The target was a PaaI family thioesterase from Actinomycetes.

Target sequence: MTGTTSKVEQSLGPYVEHLGLQFEQVSPDRVIAGWSVRGDLLQPHGILHGGVHCAVVESVASVAADCWLGDRGMVVGVSNATDFFLPATAANGRLTSTALPVHRGATHQVWVVETVDAVGSLVARGQVRLQNLR

Starting binder sequence: QLSEEERERYRKLRYEIADFLAAINNGEIEPTPEEIDAMIAAAEALRAVYESLDLDSEEGPMIRMWINDLSRSIAALRKIRAQ

A model of the two together, with the target as the first chain:
Amino acid sequence: MTGTTSKVEQSLGPYVEHLGLQFEQVSPDRVIAGWSVRGDLLQPHGILHGGVHCAVVESVASVAADCWLGDRGMVVGVSNATDFFLPATAANGRLTSTALPVHRGATHQVWVVETVDAVGSLVARGQVRLQNLR
Amino acid sequence: QLSEEERERYRKLRYEIADFLAAINNGEIEPTPEEIDAMIAAAEALRAVYESLDLDSEEGPMIRMWINDLSRSIAALRKIRAQ
């Protein structure tokens, strides 16, 4: 897990690196990433910016969809619908975002990503549709 | 109630506290007990500043949110300290 997590993190570029995602599991059926709220991720009132949730959901779903598709092609995200349920700050501890598949077909995929805080409370949940490019 | 300079300084301190917690939570640092105690003291001092302000002002609701977050951050740091 640790070696695969490091390789995935390095391949995702500076935006995902800035989000601070640490991939704990990457498999065709599940992706798990940990991260934490930092000051530069806060909106002006001092809670996590909702756009960060959207970016994390997109990134984790994309890793999962890419992992499942493998050498058969590439994936691009085409829709992201993310709900925010609880405000988050650094005091929420380490956040865990988990992607699970909804649909994996010849032309597109749908993944759901749920983000929970250190005590298991649901903070955000998103659904991402991705196009398979062959 | 706060000068522009004070607002910026206190915002930066709130972010520093958040970054410290995030680094611990991500396993990026292993702070010494002295470093944890210093951050708790800084957070407590900042919370006391905010608590001394007029919380019935236009800014009151935001200041109350910051006080609440500082209290939660102090509790999180104390839990880490006890481990």
């Amino acid at each position: 897990m640790t070696g695969t997590t490091s390789k995935v993190e390095q391949s995702l570029g500076p935006y995902v690196e800035h989000l601070g995602l640490q991939f704990e599991q990457v498999s065709p059926d599940r992706v798990i990433a940990g991260w934490s709220v930092r000051g530069d991720l806060l909106q002006p009132h001092g809670i996590l910016h909702g756009g960060v949730h959207c970016a994390v959901v997109e990134s984790v779903a994309s890793v999962a969809a890419d992992c499942w598709l493998g050498d058969r092609g590439m994936v691009v995200g085409v829709s992201n619908a993310t709900d925010f349920f609880l405000p988050a700050t650094a005091a929420n501890g380490r956040l865990t975002s988990t992607a699970l598949p909804v649909h994996r077909g010849a032309t597109h995929q749908v993944w759901v990503v749920e983000t929970v805080d250190a005590v298991g409370s649901l903070v955000a949940r998103g659904q991402v549709r991705l196009q398979n490019l062959r | 109630q706060l000068s522009e300079e004070e607002r910026e300084r206190y915002r930066k301190l709130r972010y520093e506290i958040a970054d410290f917690l995030a680094a611990i939570n991500n396993g990026e640092i292993e702070p010494t007990p002295e470093e944890i105690d210093a951050m708790i003291a800084a957070a407590e001092a900042l919370r006391a500043v905010y608590e001394s302000l007029d919380l019935d002002s236009e800014e009151g609701p935001m200041i109350r949110m910051w006080i609440n977050d500082l209290s939660r951050s102090i509790a999180a740091l104390r839990k880490i300290r006890a481990q």

All structures and binding changes described here are computational predictions, not experimental observations.

## Design 1: positions 19 and 72

The starting binder, the first baseline, received p.Asp19Glu and p.Arg72Lys. Its Asp19, in helix 1, had hydrogen-bonded to the backbone of target Gly39. Its Arg72, in helix 3, had rested against target Ala91 and hydrogen-bonded to Asn92. Predicted affinity decreased sharply, and no reliable complex emerged. Both charges were preserved, so side-chain length and shape probably mattered at one or both sites.

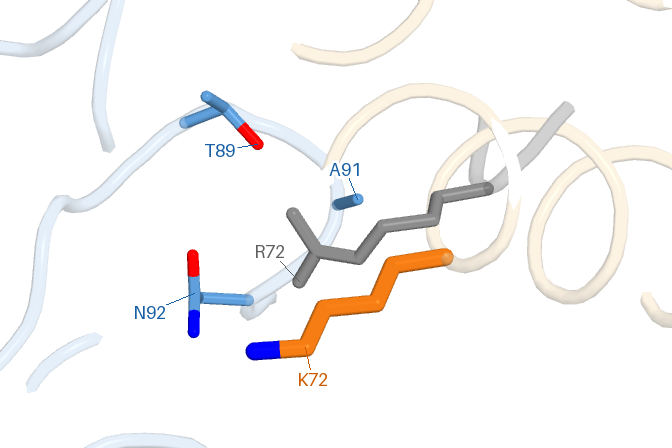
The p.Arg72Lys mutation near target Thr89, Ala91 and Asn92, with the old side chain gray, the new one orange and target residues blue. Here and below, any dashes link polar atoms that lie close in one sampled model; the text counts only contacts that most of the models share.

## Design 2: positions 15 and 22

In helix 1, p.Tyr15Leu replaced a ring lying against target Gly39 and Leu42, while p.Ala22Leu enlarged a residue that grazed target Ser36, Val37 and Arg38. Predicted binding was much weaker, with no trustworthy placement of the binder. Either lost ring contact or crowding at position 22 could have been responsible.

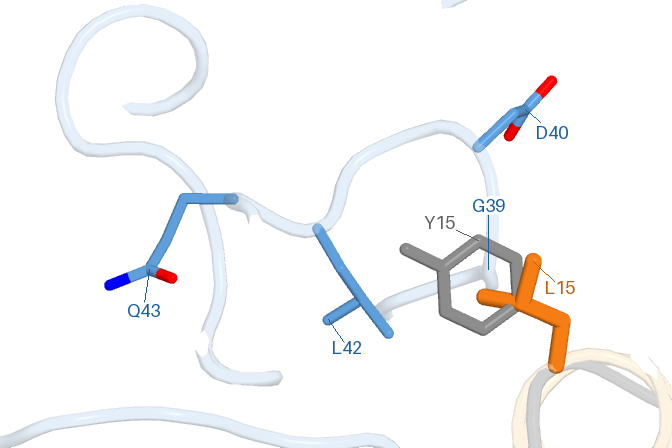
The p.Tyr15Leu mutation, overlaid on the baseline pose, near target Gly39 and Leu42.

## Design 3: positions 66 and 69

The mutations p.Trp66Leu and p.Asp69Ser altered helix 3. Trp66 had hydrogen-bonded to the backbone of target His45, and Asp69 had both packed against and hydrogen-bonded to target Thr89. The pair was predicted to be harmful.

Leu66 touched His45 but had no side-chain donor, and Ser69 bonded to the backbone of target Gly46 instead. Binder Asn25 gained a backbone partner in target Ala90, and binder Ala76 replaced Arg72 against target Ala91. These new contacts apparently did not repay the losses.

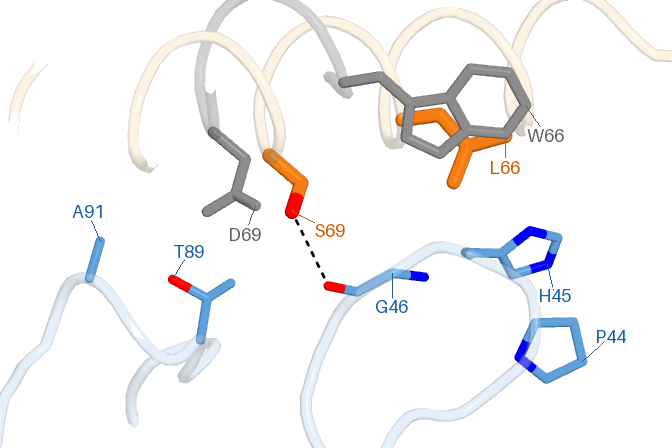
The p.Trp66Leu and p.Asp69Ser mutations near target His45, Gly46 and Thr89.

## Design 4: positions 18 and 69

Here p.Ala18Gly accompanied p.Asp69Leu. Ala18 had only brushed target Val37, Gly39 and Ala90, while Asp69 had bonded to target Thr89. The result was expected to be a far weaker binder, and its pose was uncertain. Leucine cannot reproduce that hydrogen bond, and glycine tends to destabilize helices, so either change was a plausible cause.

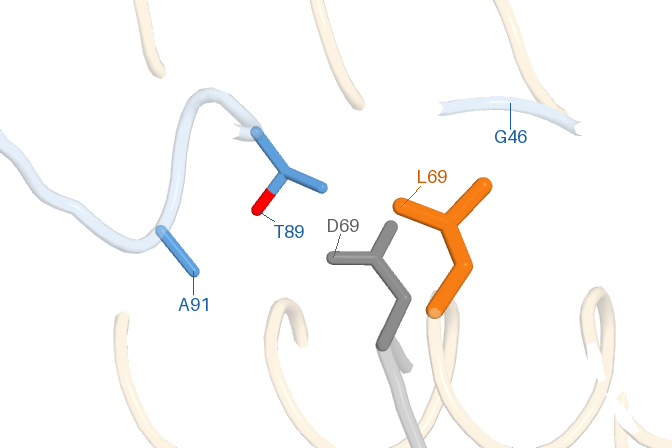
The p.Asp69Leu mutation near target Gly46, Thr89 and Ala91.

## Design 5: positions 62 and 72

This design combined p.Met62Asn and p.Arg72Leu. Met62, in helix 3, had leaned on target His45, and Arg72 had engaged target Ala91 and Asn92. Predicted affinity decreased greatly, leaving no dependable pose. Losing arginine's hydrogen-bonding group may have mattered, although the shorter residue at 62 could also have contributed.

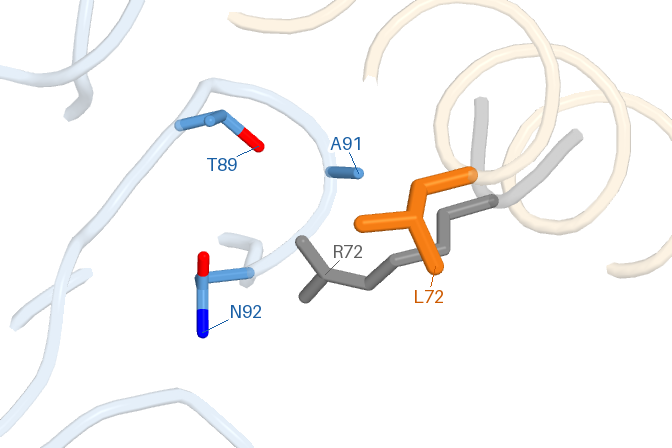
The p.Arg72Leu mutation near target Ala91 and Asn92.

## Design 6: positions 25 and 26

Two neighbors in helix 1 changed through p.Asn25Tyr and p.Asn26Asp. Asn25 had touched target Gly93 and Arg94, and Asn26 had hydrogen-bonded to target Ser36 and Arg94. Predicted binding was stronger, and this design became the baseline.

Tyr25 lay against Gly93. Asp26 kept the Ser36 bond, formed a salt bridge with Arg94 and added a backbone hydrogen bond with target Gln22. Binder Ala22 also settled against Ser36, and binder Met65 against target Ile47. Pairing a carboxylate with arginine probably helped, as might covering an exposed glycine with a ring, but their effects were not separated.

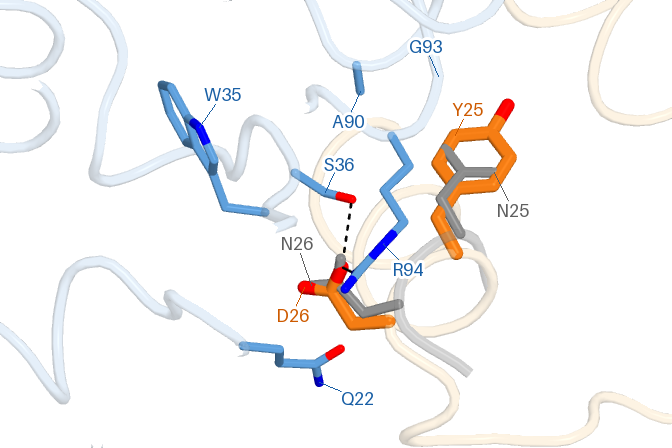
The p.Asn25Tyr and p.Asn26Asp mutations near target Gln22, Ser36, Gly93 and Arg94.

## Design 7: positions 26 and 66

Next came p.Asp26Thr and p.Trp66Met. Asp26 had linked target Gln22, Ser36 and Arg94, while Trp66 had bonded to the target's His45 backbone. The combination was predicted to be very harmful and yielded no credible complex. Threonine lacks the charge and methionine the ring NH, suggesting that polar anchors on both helices were compromised.

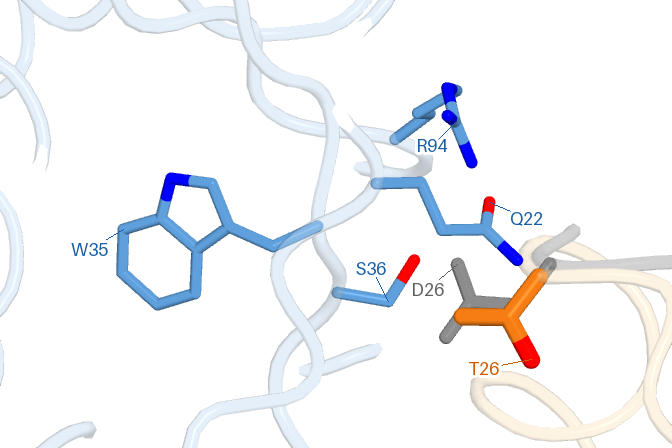
The p.Asp26Thr mutation near target Gln22, Ser36 and Arg94.

## Design 8: positions 25 and 30

The mutation p.Tyr25Phe removed the hydroxyl from the ring on target Gly93, and p.Glu30Asp shortened a loop residue with no stable target contact. Predicted affinity increased, and both mutations entered the baseline.

Phe25 packed against target Arg94 as well as Gly93, while Asp30 still had no lasting partner. The plain ring may have fitted better along the arginine's hydrocarbon stem, though an indirect effect of Asp30 could not be excluded.

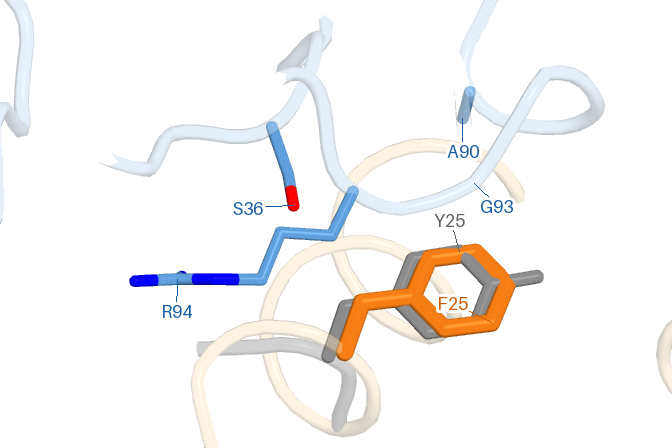
The p.Tyr25Phe mutation near target Gly93 and Arg94.

## Design 9: positions 28 and 69

This design carried p.Glu28Met, at a loop residue skimming target Gln22, and p.Asp69Tyr, at the partner of target Thr89. Predicted binding was far weaker.

Met28 remained marginal. Tyr69 packed on target Leu42 and Thr89 without the hydrogen bond. Binder Trp66 switched its backbone partner from His45 to Pro44, Asp26 lost its Gln22 bond, and Ala76 replaced Arg72 against Ala91. The bulky ring probably disturbed how the binder sat.

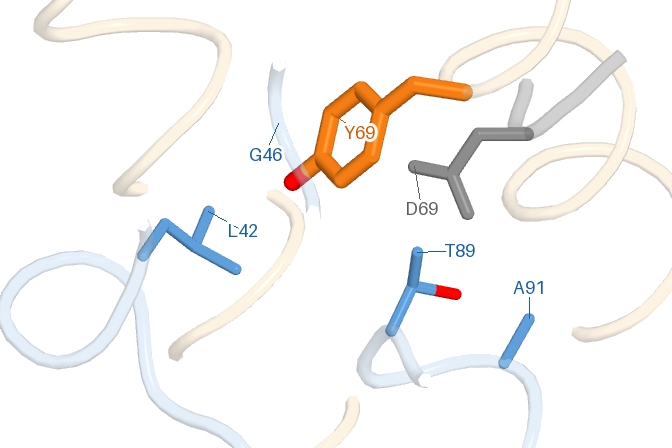
The p.Asp69Tyr mutation near target Leu42 and Thr89.

## Design 10: positions 25 and 26

With p.Phe25Ile and p.Asp26Gly, the changes fell on the ring covering target Gly93 and Arg94 and the acid engaging target Gln22, Ser36 and Arg94. Predicted affinity decreased steeply, and the binder could not be placed with confidence. Glycine offers no salt bridge and isoleucine no flat face, which probably undermined this patch.

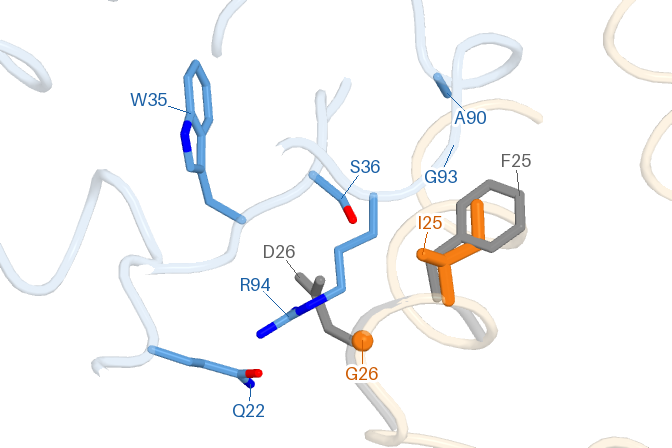
The p.Phe25Ile and p.Asp26Gly mutations, overlaid on the baseline pose, near target Ser36, Gly93 and Arg94.

## Design 11: positions 15 and 62

The mutations p.Tyr15Phe and p.Met62Ser altered the ring on target Gly39 and Leu42 and the residue on target His45. They were predicted to be harmless but brought no clear gain, so the baseline stayed.

Phe15 kept the same contacts, suggesting that the hydroxyl was dispensable. Ser62 hydrogen-bonded to His45, perhaps compensating for the lost packing.

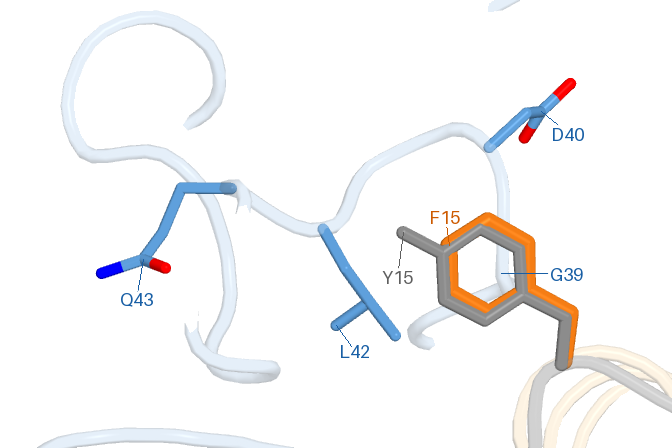
The p.Tyr15Phe mutation near target Gly39 and Leu42.

## Design 12: positions 15 and 72

Here p.Tyr15Met was paired with p.Arg72Asp. Tyr15 had covered target Gly39 and Leu42, and Arg72 had reached target Ala91 and Asn92. This design was expected to be a much weaker binder.

Met15 retained only Gly39, Asp72 scarcely reached Ala91, and binder Asp26 lost its bond with target Gln22. Methionine probably lacked the ring's breadth, and aspartate the arginine's reach.

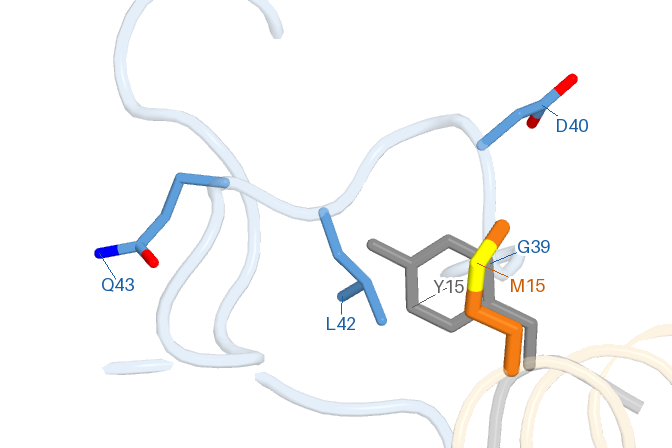
The p.Tyr15Met mutation near target Gly39 and Leu42.

## Design 13: positions 25 and 65

This design introduced p.Phe25Gln and p.Met65His. Phe25 had rested on target Gly93 and Arg94, and Met65, in this baseline, on target His45. Predicted binding was much weaker, with no convincing pose. Both mutations put polar groups where nonpolar side chains had packed, a possible cause at either site.

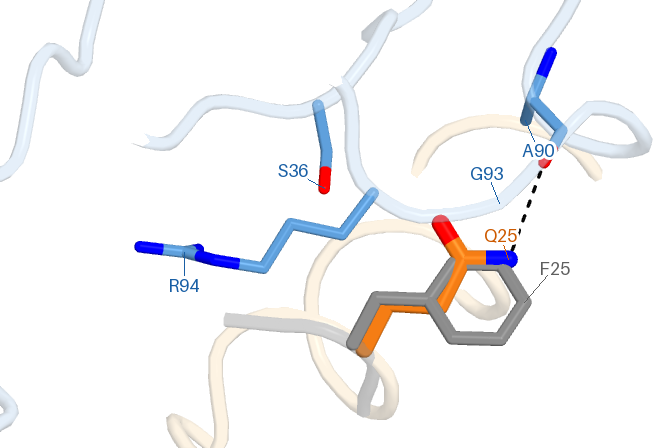
The p.Phe25Gln mutation near target Gly93 and Arg94.

## Design 14: positions 19 and 26

Two acids became amides through p.Asp19Asn and p.Asp26Asn. Asp19 had bonded to the target's Gly39 backbone, and Asp26 to target Gln22, Ser36 and Arg94. Predicted affinity decreased.

Asn19 preserved its bond. Asn26 still hydrogen-bonded to Ser36 and Arg94 but lacked the salt bridge and the Gln22 bond. This pointed to the charge at 26, in agreement with design 6, although neutralizing position 19 may also have cost something.

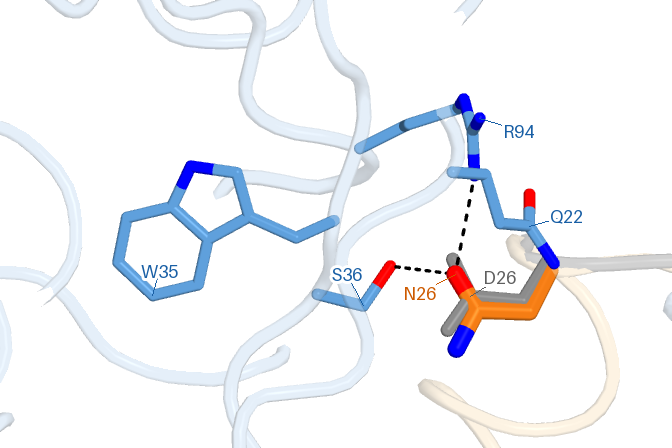
The p.Asp26Asn mutation near target Gln22, Ser36 and Arg94.

## Design 15: positions 19 and 65

The mutations p.Asp19Gly and p.Met65Ile changed the binder's partners for target Gly39 and His45, respectively. They were predicted to be strongly harmful, and no reliable arrangement was found. Glycine removed a hydrogen-bonding side chain, while branched isoleucine may have fitted less well than flexible methionine.

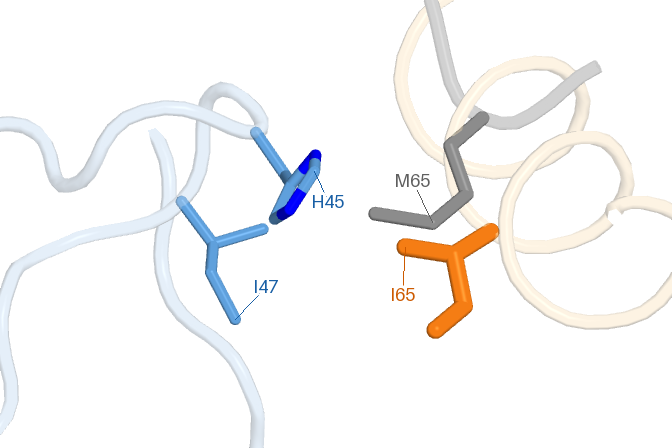
The p.Met65Ile mutation near target His45 and Ile47.

## Design 16: positions 62 and 72

Here p.Met62Ala trimmed the residue on target His45, and p.Arg72Lys replaced the one on target Ala91 and Asn92. Predicted affinity decreased markedly, without a well-defined complex. As in design 1, lysine may have been a poor substitute for arginine. However, alanine could neither pack like Met62 nor bond like Ser62, so the cause remained ambiguous.

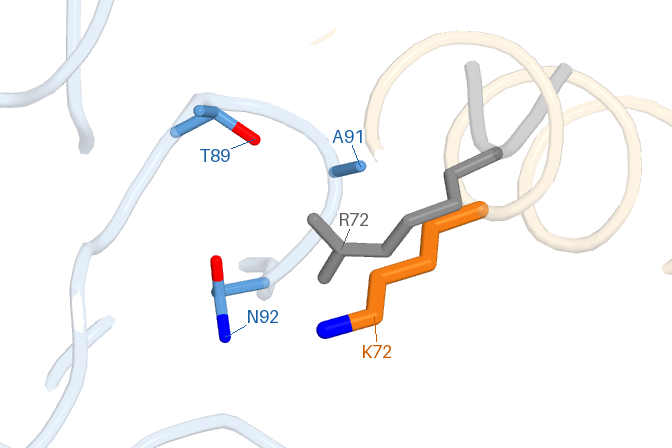
The p.Arg72Lys mutation near target Thr89, Ala91 and Asn92.

## Design 17: positions 19 and 25

This design joined p.Asp19Leu, at the residue bonded to target Gly39, with p.Phe25Ala, at the ring on target Gly93 and Arg94. Predicted binding was far weaker.

The binder shifted: Leu19 merely packed on Gly39, and Ala25 grazed target Ala90. Binder Arg11 reached target Pro44 and His45, and Arg14 also reached His45. Meanwhile, binder Tyr15 left Gly39, Leu21 left Ala90, and Asp26 lost its Gln22 bond. The original pair had probably helped hold helix 1 in position.

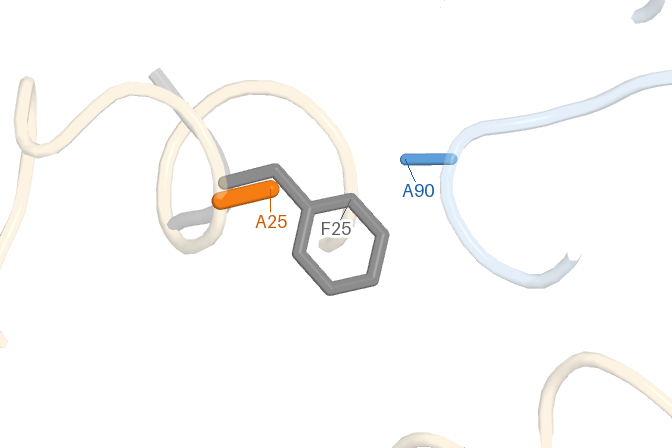
The p.Phe25Ala mutation near target Ala90, with the baseline binder overlaid on the variant's pose.

## What the predictions favored

Design 8 was the best overall, carrying p.Asn25Phe, p.Asn26Asp and p.Glu30Asp relative to the start. Its predicted binding was much stronger than the starting binder's, and its interface was modelled with confidence.

Final binder sequence: QLSEEERERYRKLRYEIADFLAAIFDGEIDPTPEEIDAMIAAAEALRAVYESLDLDSEEGPMIRMWINDLSRSIAALRKIRAQ

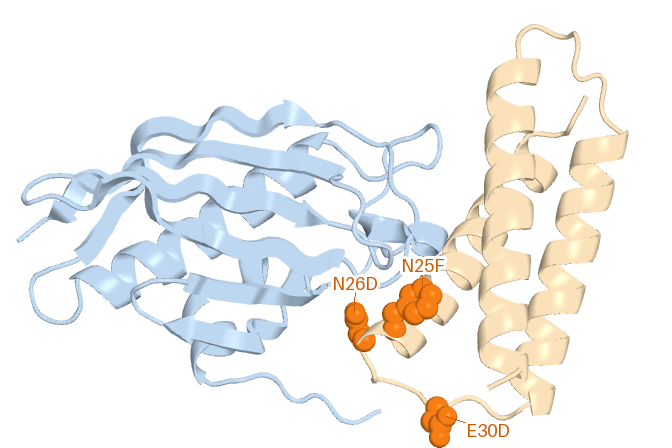
The final complex, with the target pale blue, the binder pale orange and side chains differing from the start as orange spheres.

Because mutations came in pairs, individual preferences remained inferences. On binder helix 1, the predictions favored an aromatic ring at 15 against target Gly39 and Leu42, and a short hydrogen-bonding residue such as Asp19 at the Gly39 backbone. They also favored Phe25 over target Gly93 and Arg94, with Asp26 engaging Gln22, Ser36 and Arg94. Binder Leu21 and the small Ala22 supplied supporting packing.

On helix 3, they favored Trp66 bonded to the target's His45 backbone, Asp69 at target Thr89, and Arg72 reaching target Ala91 and Asn92. Binder Met62 and Met65 packed against His45, though serine was tolerated at 62 alongside Phe15.

The predictions argued against removing the rings at 15 or 25, neutralizing Asp26, or trading the hydrogen bonds at 19, 66, 69 and 72 for hydrophobic contact. Even charge-preserving swaps at 19 and 72 were disfavored when made together.